# Fitting a nanobody to an acidic face of ZnuC

A surface rich in carboxylates is costly to cover, because a binder must make up for the water it strips from them. This site on ZnuC, the zinc import ATP-binding protein of Urinicoccus, combines an acidic helix with several leucines and a loop of mixed charge. All structures and outcomes here come from a prediction model, and real binding may differ.

Target sequence, possibly a single domain: MTALSIKNLTFSYGDQDLLRDLSMEVQKGDLALLLGENGSGKSTLLKCILGLLPYQGQIKIFDREVTKNMDLSSISYVPQQGDQINLSFPINVLEYVLLGLYQSFNFFKQPSRTNKARALDILEDLGLASLASQPVQTLSGGQRQRVFIAQALVKNPRLLILDEPTVGIDSHHLASFKELLAQLRGDRDLTILMVTHDPDFKNLPDAQVYMLSRGVLSHG

Starting nanobody: QVQLVESGGGSVQAGGSLRLSCAASGNISSVKSFGWFRQGPGKEREGVASIRTGSGDTYYTDSVKGRFTISQDNAKNTIYLQMNSLKPEDTAMYFCAGKDKNSLGRLRPDKYDYWGRGTQVTVSS

A model of the two together, with the target as the first chain:
Amino acid sequence: MTALSIKNLTFSYGDQDLLRDLSMEVQKGDLALLLGENGSGKSTLLKCILGLLPYQGQIKIFDREVTKNMDLSSISYVPQQGDQINLSFPINVLEYVLLGLYQSFNFFKQPSRTNKARALDILEDLGLASLASQPVQTLSGGQRQRVFIAQALVKNPRLLILDEPTVGIDSHHLASFKELLAQLRGDRDLTILMVTHDPDFKNLPDAQVYMLSRGVLSHG
Amino acid sequence: QVQLVESGGGSVQAGGSLRLSCAASGNISSVKSFGWFRQGPGKEREGVASIRTGSGDTYYTDSVKGRFTISQDNAKNTIYLQMNSLKPEDTAMYFCAGKDKNSLGRLRPDKYDYWGRGTQVTVSS
């Protein structure tokens, strides 16, 4: 069963074709890696997949057409780390993870016992339970990335999209991140699309690799 | 410190149903997850289903999805595995297991701290 199907995707801005006749498929439970240098069209492609840009061609997620108003409840997107924390007010780890369950970021309502239990379970899974009361901005880059993944997972998505998830993580900890990806797939009914410019991921076992260069996709 | 005792195993024809029970006793308030595991003839032990005690969240191996249901009854300190539409491939010794801390690897046997003795399930064609 296909989790993501892209057929003949084209997107242009002004006179410049940013994506040119792209096709790819990701099956349920797969890890797909989209490799490309900055400026290759990775961010533009993710915006098309999320229904944020008008495109030509067809994109389906779990056999449903992507539209601007589509239901995103089964999809979680983790943006590149520097774009996520722009709060002047410190938020602790548990509060941040709970935001993944609330539509409006409304702090007036108390979380249900079930929602709090789900958030604590995810934190424990990711080795973050002892940090639950600490402000997110005080964490290391690797710890923050796991918090962002925890927040993305708490609603139990079927598709997880990771945008440059290793930016801000020490190269000595990349093996731990690769193991985390494998365990998340084996522990959940989860399909992962990961976008990166790091070629070291080209050899990740059991991953379907796509190369994006100047808006053109090729298979690795 | 935590004791798990399985029951409800037996023989059944293909297409039939069985309900396994796991009675938990001892310091069970510390247990964060329970799971059912099975070991077929000449095979390694594999995870079947898990349930988290706090959230009630469940997870199943692919071969049993839609056929098996894990549940818990906190009043009786009992974990159940309802097995429907049984197949000969489901023949195995079934084990109840528990762990004190949640972690990734919800169906990995090496992540579980407490184990029952097992109950045999045999499915004939």
């Amino acid at each position: 069963m296909t989790a993501l199907s892209i057929k003949n995707l084209t997107f242009s801005y002004g006179d410049q074709d940013l994506l040119r006749d792209l096709s790819m498929e990701v099956q349920k439970g797969d890890l797909a890696l989209l490799l490309g240098e900055n400026g290759s069209g990775k961010s533009t492609l993710l915006k098309c997949i999320l229904g944020l840009l008008p495109y030509q061609g067809q994109i389906k997620i779990f056999d449903r057409e992507v539209t601007k108003n589509m239901d995103l409840s089964s999809i979680s997107y983790v943006p590149q780390q520097g774009d996520q924390i722009n709060l002047s007010f410190p938020i602790n780890v548990l509060e941040y993870v709970l935001l993944g369950l609330y539509q409006s970021f409304n702090f007036f309502k108390q979380p249900s016992r079930t929602n709090k239990a789900r958030a604590l379970d995810i934190l424990e899974d990711l080795g973050l339970a002892s940090l639950a009361s600490q402000p997110v901005q005080t964490l290391s880059g690797g710890q923050r990335q796991r918090v962002f993944i925890a927040q993305a997972l708490v609603k139990n998505p079927r598709l997880l999209i990771l945008d440059e998830p290793t930016v801000g993580i020490d190269s000595h900890h990349l093996a731990s991140f690769k193991e985390l990806l494998a365990q998340l797939r084996g522990d959940r009914d989860l399909t992962i699309l990961m976008v990166t410019h790091d070629p070291d991921f080209k050899n990740l076992p059991d991953a379907q690799v796509y190369m994006l260069s100047r808006g053109v996709l090729s298979h690795g | 410190q935590v004791q798990l005792v399985e029951s409800g195993g037996g023989s059944v024809q293909a297409g039939g149903s069985l309900r396994l029970s796991c009675a938990a006793s001892g310091n069970i308030s510390s247990v964060k997850s329970f799971g059912w595991f099975r070991q077929g003839p000449g095979k390694e032990r594999e995870g079947v289903a898990s349930i988290r005690t706090g959230s009630g969240d469940t997870y199943y191996t692919d071969s049993v999805k839609g056929r098996f249901t894990i549940s818990q009854d906190n009043a009786k300190n009992t974990i159940y595995l309802q097995m429907n539409s049984l197949k000969p491939e489901d023949t195995a010794m079934y084990f109840c297991a528990g762990k004190d801390k949640n972690s990734l690897g919800r169906l990995r046997p090496d992540k579980y701290d407490y184990w029952g003795r097992g109950t045999q399930v045999t499915v004939s064609s």

Numbering is sequential along each chain and follows no antibody scheme. Every mutation is in the nanobody, and each mutant is built from and compared with the reference, the best design so far.

## CDR3 and the contacts with the acidic helix

Q: What does G105Y do in CDR3?

A: The modelled interface improves greatly, and this mutant becomes the reference. Gly105 made a backbone hydrogen bond to target Asp187, whereas Tyr105 lies against target Gln183 and Gly186. The ring probably covers surface that glycine left open. Binder Leu104 also reaches target Leu126.

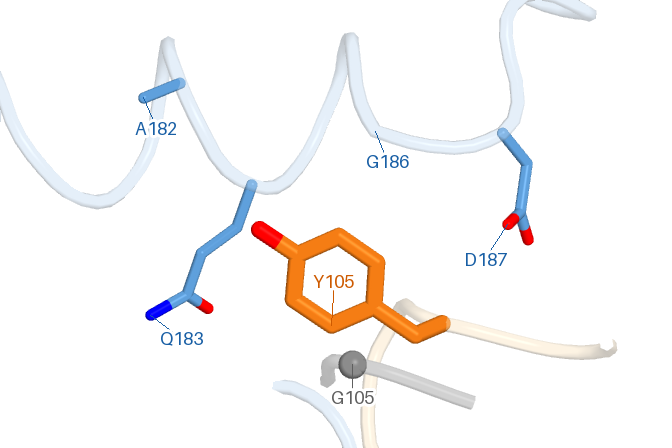
G105Y near target Gln183, Gly186 and Asp187, with the old side chain gray, the new one orange and target residues blue. The close-ups each come from a single predicted structure, whose polar contacts are dashed; a bond that most other predictions lack is treated as absent in the text.

Q: What comes of two CDR3 lysines, N102K/Y105K?

A: The modelled interface deteriorates sharply. Asn102 rested against target Glu124, and Tyr105 against target Gln183 and Gly186. The mutant cannot be placed reliably, so its contacts are unknown, but extra positive charge is evidently not enough here.

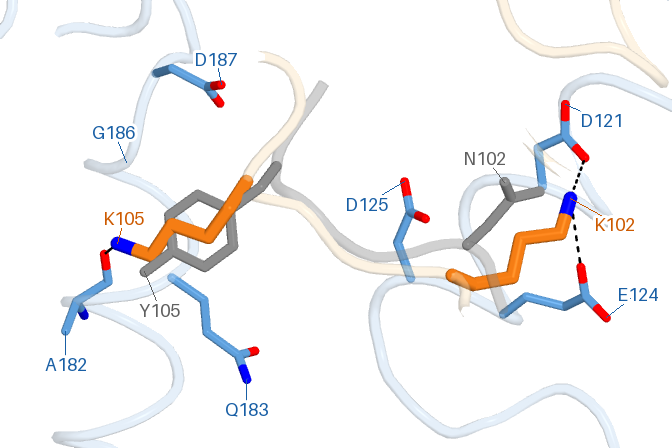
N102K/Y105K with target Glu124, Gln183 and Gly186.

Q: And R52Y/Y105K, spanning CDR2 and CDR3?

A: Again the modelled interface deteriorates greatly. Tyr52 still meets target Asp121 but offers target Asp125 only a hydrogen bond, where arginine formed a salt bridge. Lys105 merely grazes the patch that tyrosine covered. Either loss could be responsible.

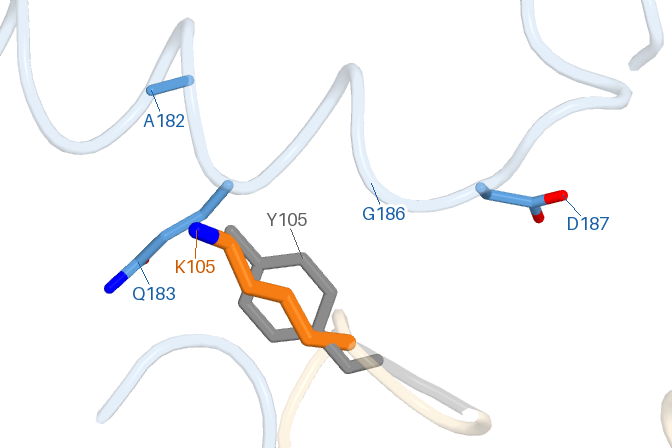
Y105K beside target Ala182, Gln183 and Gly186.

Q: How does K32S/R52G fare in CDR1 and CDR2?

A: It brings a large deterioration in the modelled interface. The salt bridges from Lys32 to target Glu124 and from Arg52 to target Asp125 vanish. The nanobody shifts and its Ser55 leaves the helix. Binder Lys101 pairs with Glu124 instead, apparently without making up the loss.

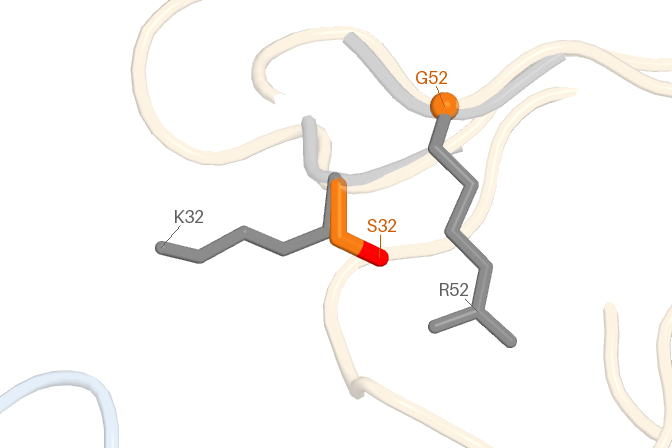
K32S/R52G, with the old binder laid onto the new pose.

## Along CDR3

Q: What follows from L104T/Y105D?

A: The modelled interface deteriorates severely. Leu104 nestled among target Asp125, Leu126, Gln183 and Leu184, while threonine keeps only Leu184 and a hydrogen bond to the Gln183 backbone. Asp105 touches just target Gly186. Small polar groups seem a poor exchange for this packing.

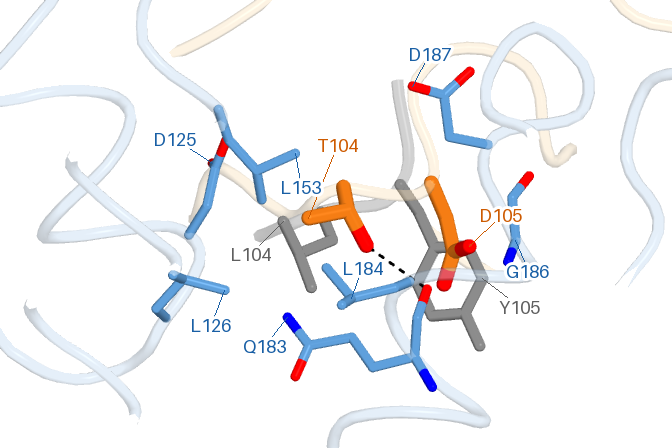
L104T/Y105D among target Leu126, Gln183, Leu184 and Gly186.

Q: What happens with L107G?

A: There is a steep deterioration in the modelled interface. Leu107 only brushed target Asp187, and glycine makes no lasting contact, so the contacts hardly explain it. Glycine may loosen the loop.

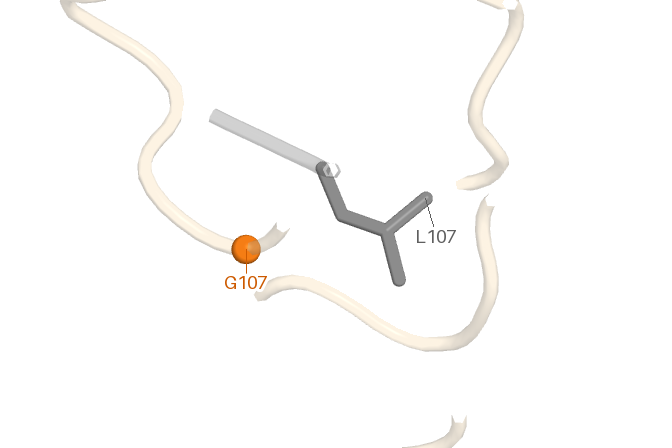
L107G in close-up.

Q: What happens with L107F?

A: The modelled interface improves, and Phe107 joins the reference. It rests against target Asp187 and makes a backbone hydrogen bond to it, while binder Leu104 gains one to target Arg188. Phenylalanine beats leucine, which beats glycine, suggesting that bulk here steadies the loop.

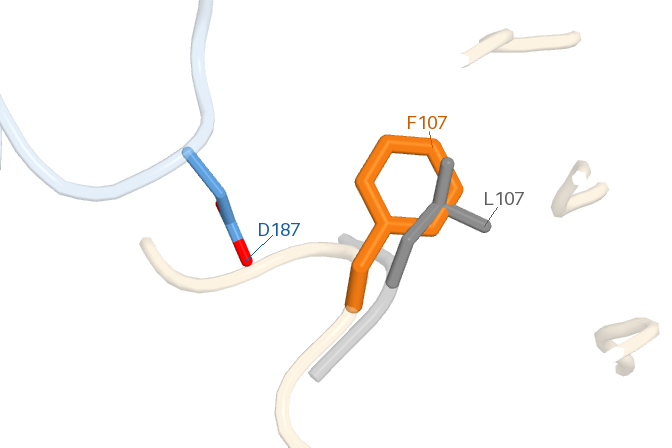
L107F beside target Asp187.

Q: How does N102S compare?

A: The modelled interface deteriorates. Ser102 stays against target Glu124 and bonds to target Asp125, but loses asparagine's backbone hydrogen bond to Glu124. Several polar contacts appear elsewhere, so the cause is unclear.

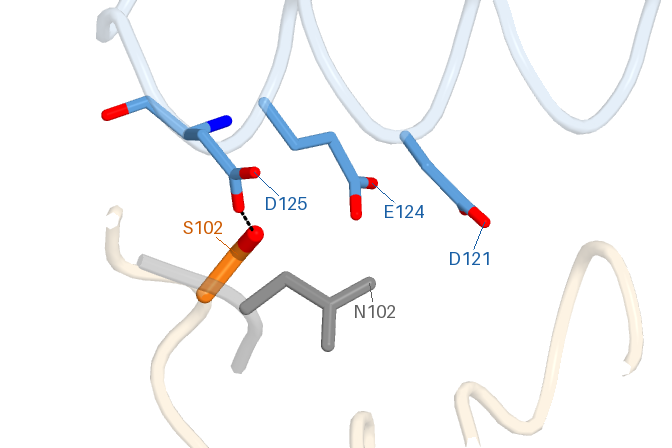
N102S facing target Asp121, Glu124 and Asp125.

Q: What does the charge reversal K99E do?

A: It makes the modelled interface deteriorate. Neither residue steadily touches the target, though binder Arg52 loses its packing against target Asp121. The effect may be indirect, through loop shape or longer-range repulsion from the acidic helix.

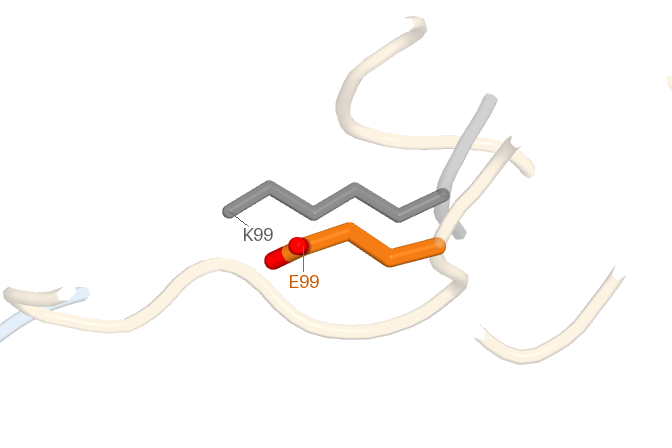
K99E in close-up.

## CDR1, CDR2 and their CDR3 partners

Q: What is the effect of F34Y in CDR1?

A: The modelled interface is essentially unchanged, and the reference stays. Neither ring keeps contact with the target, so the added hydroxyl has no evident partner there.

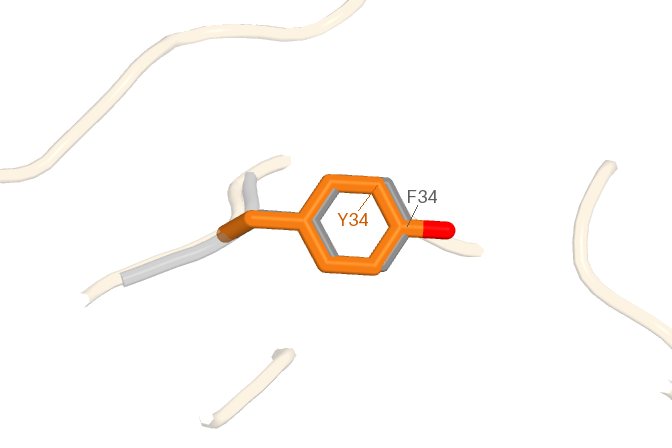
F34Y in close-up.

Q: What about Y59G/R106E, in CDR2 and CDR3?

A: The modelled interface deteriorates drastically, leaving no dependable placement. Tyr59 only skimmed target Asn156, but Arg106 hydrogen-bonded to it, made a backbone bond to target Asp187 and lay against target Arg188 despite their like charges. Losing those contacts may matter, though glycine could also unsettle CDR2.

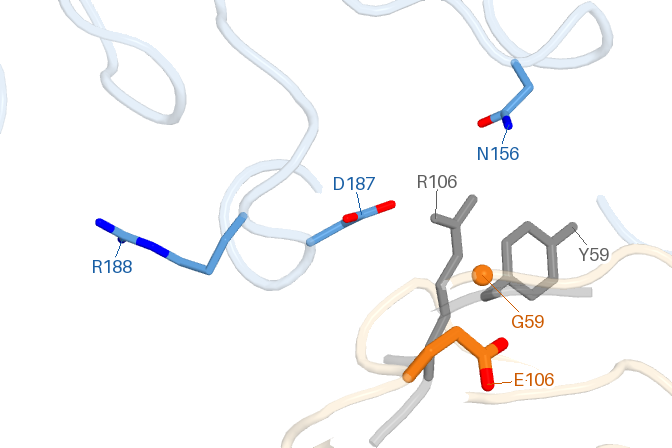
Y59G/R106E with target Asn156, Asp187 and Arg188.

Q: Where does R52N/L104M lead?

A: To a large deterioration in the modelled interface. The short, neutral Asn52 loses the salt bridge to target Asp125. Met104 remains hydrophobic but no longer meets target Leu126 or Arg188. The two effects cannot be separated.

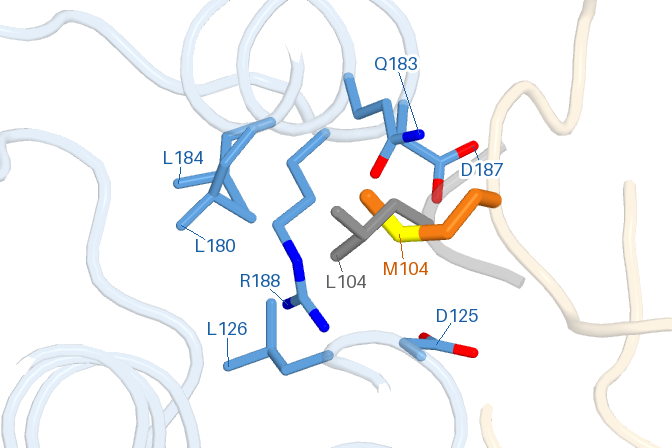
L104M among target Asp125, Leu126, Leu184 and Arg188.

Q: What does F34Y/G54R bring?

A: The modelled interface improves, and both mutations enter the reference. In CDR2, Gly54 scarcely reached target Ala117. Arg54 lies along target Ala117 and Leu120 and forms salt bridges with target Asp121 and Glu124, using both its hydrocarbon stem and its charged tip. Tyr34 still makes no steady contact and was neutral alone, so arginine probably supplies the gain.

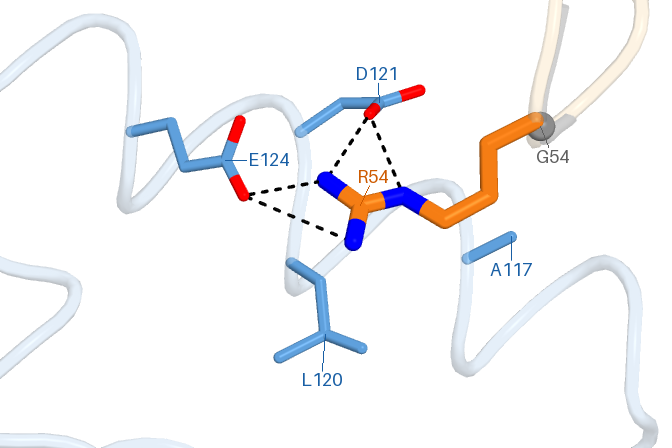
G54R with target Ala117, Leu120, Asp121 and Glu124.

## CDR3 beside target Asp125

Q: How do two glutamates, S103E/L104E, fare?

A: The modelled interface deteriorates greatly. Glu103 loses serine's backbone hydrogen bond to target Asp125. Glu104 sets a negative charge beside that same aspartate and gives up target Leu126, Leu184 and Arg188. Repulsion and lost packing probably both contribute.

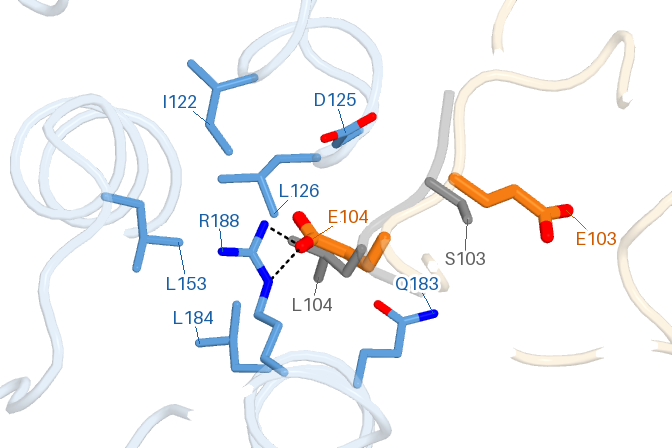
S103E/L104E near target Asp125, Leu126 and Leu184.

Q: What does S103T do?

A: The modelled interface holds about level, and the reference keeps serine. Threonine preserves the backbone hydrogen bond to target Asp125, which may explain why it is tolerated although a few contacts with target Asp187 lapse.

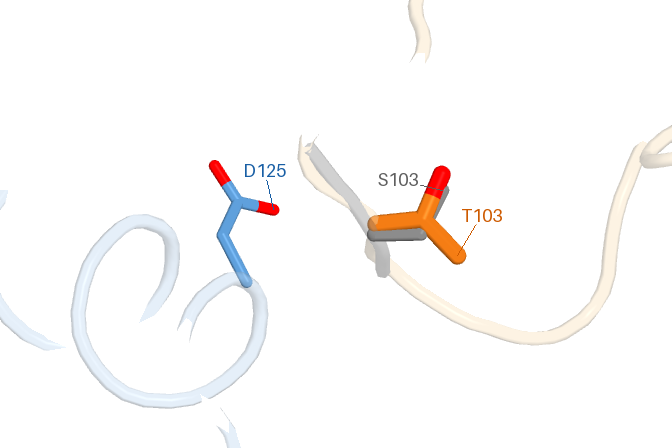
S103T beside target Asp125.

## The whole interface

The best design carries F34Y/G54R/G105Y/L107F. Its modelled interface is confidently predicted and greatly improved over the start.

Final nanobody: QVQLVESGGGSVQAGGSLRLSCAASGNISSVKSYGWFRQGPGKEREGVASIRTRSGDTYYTDSVKGRFTISQDNAKNTIYLQMNSLKPEDTAMYFCAGKDKNSLYRFRPDKYDYWGRGTQVTVSS

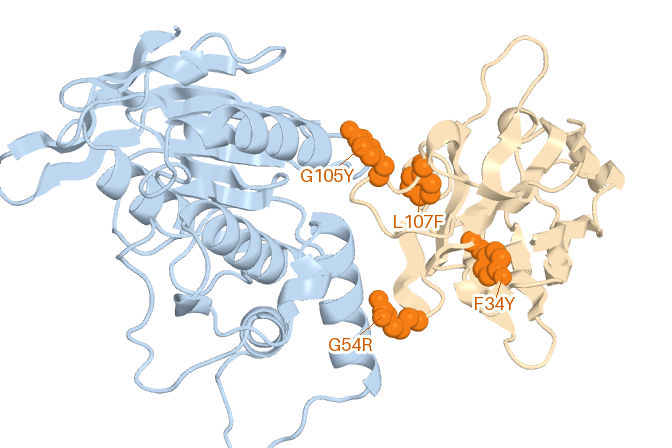
The final complex, with the target pale blue, the binder pale orange and side chains that differ from the start as orange spheres.

The predictions favor positive side chains placed where they can pair with the acidic helix: binder Lys32 with target Glu124, Arg52 with Asp125, and Arg54 with Asp121 and Glu124. Beside them, they prefer asparagine to serine at binder position 102 and accept serine or threonine at 103.

Further along CDR3, they favor Leu104 against the target's leucines, and aromatic rings at 105 and 107, with Arg106 retained, along the target's Gln183 to Arg188 stretch. They disfavor glycine at 107 and glutamate at 99. On the evidence of paired mutations only, they also weigh against replacing Arg52, putting lysine at 105, or introducing acids at 103 to 106.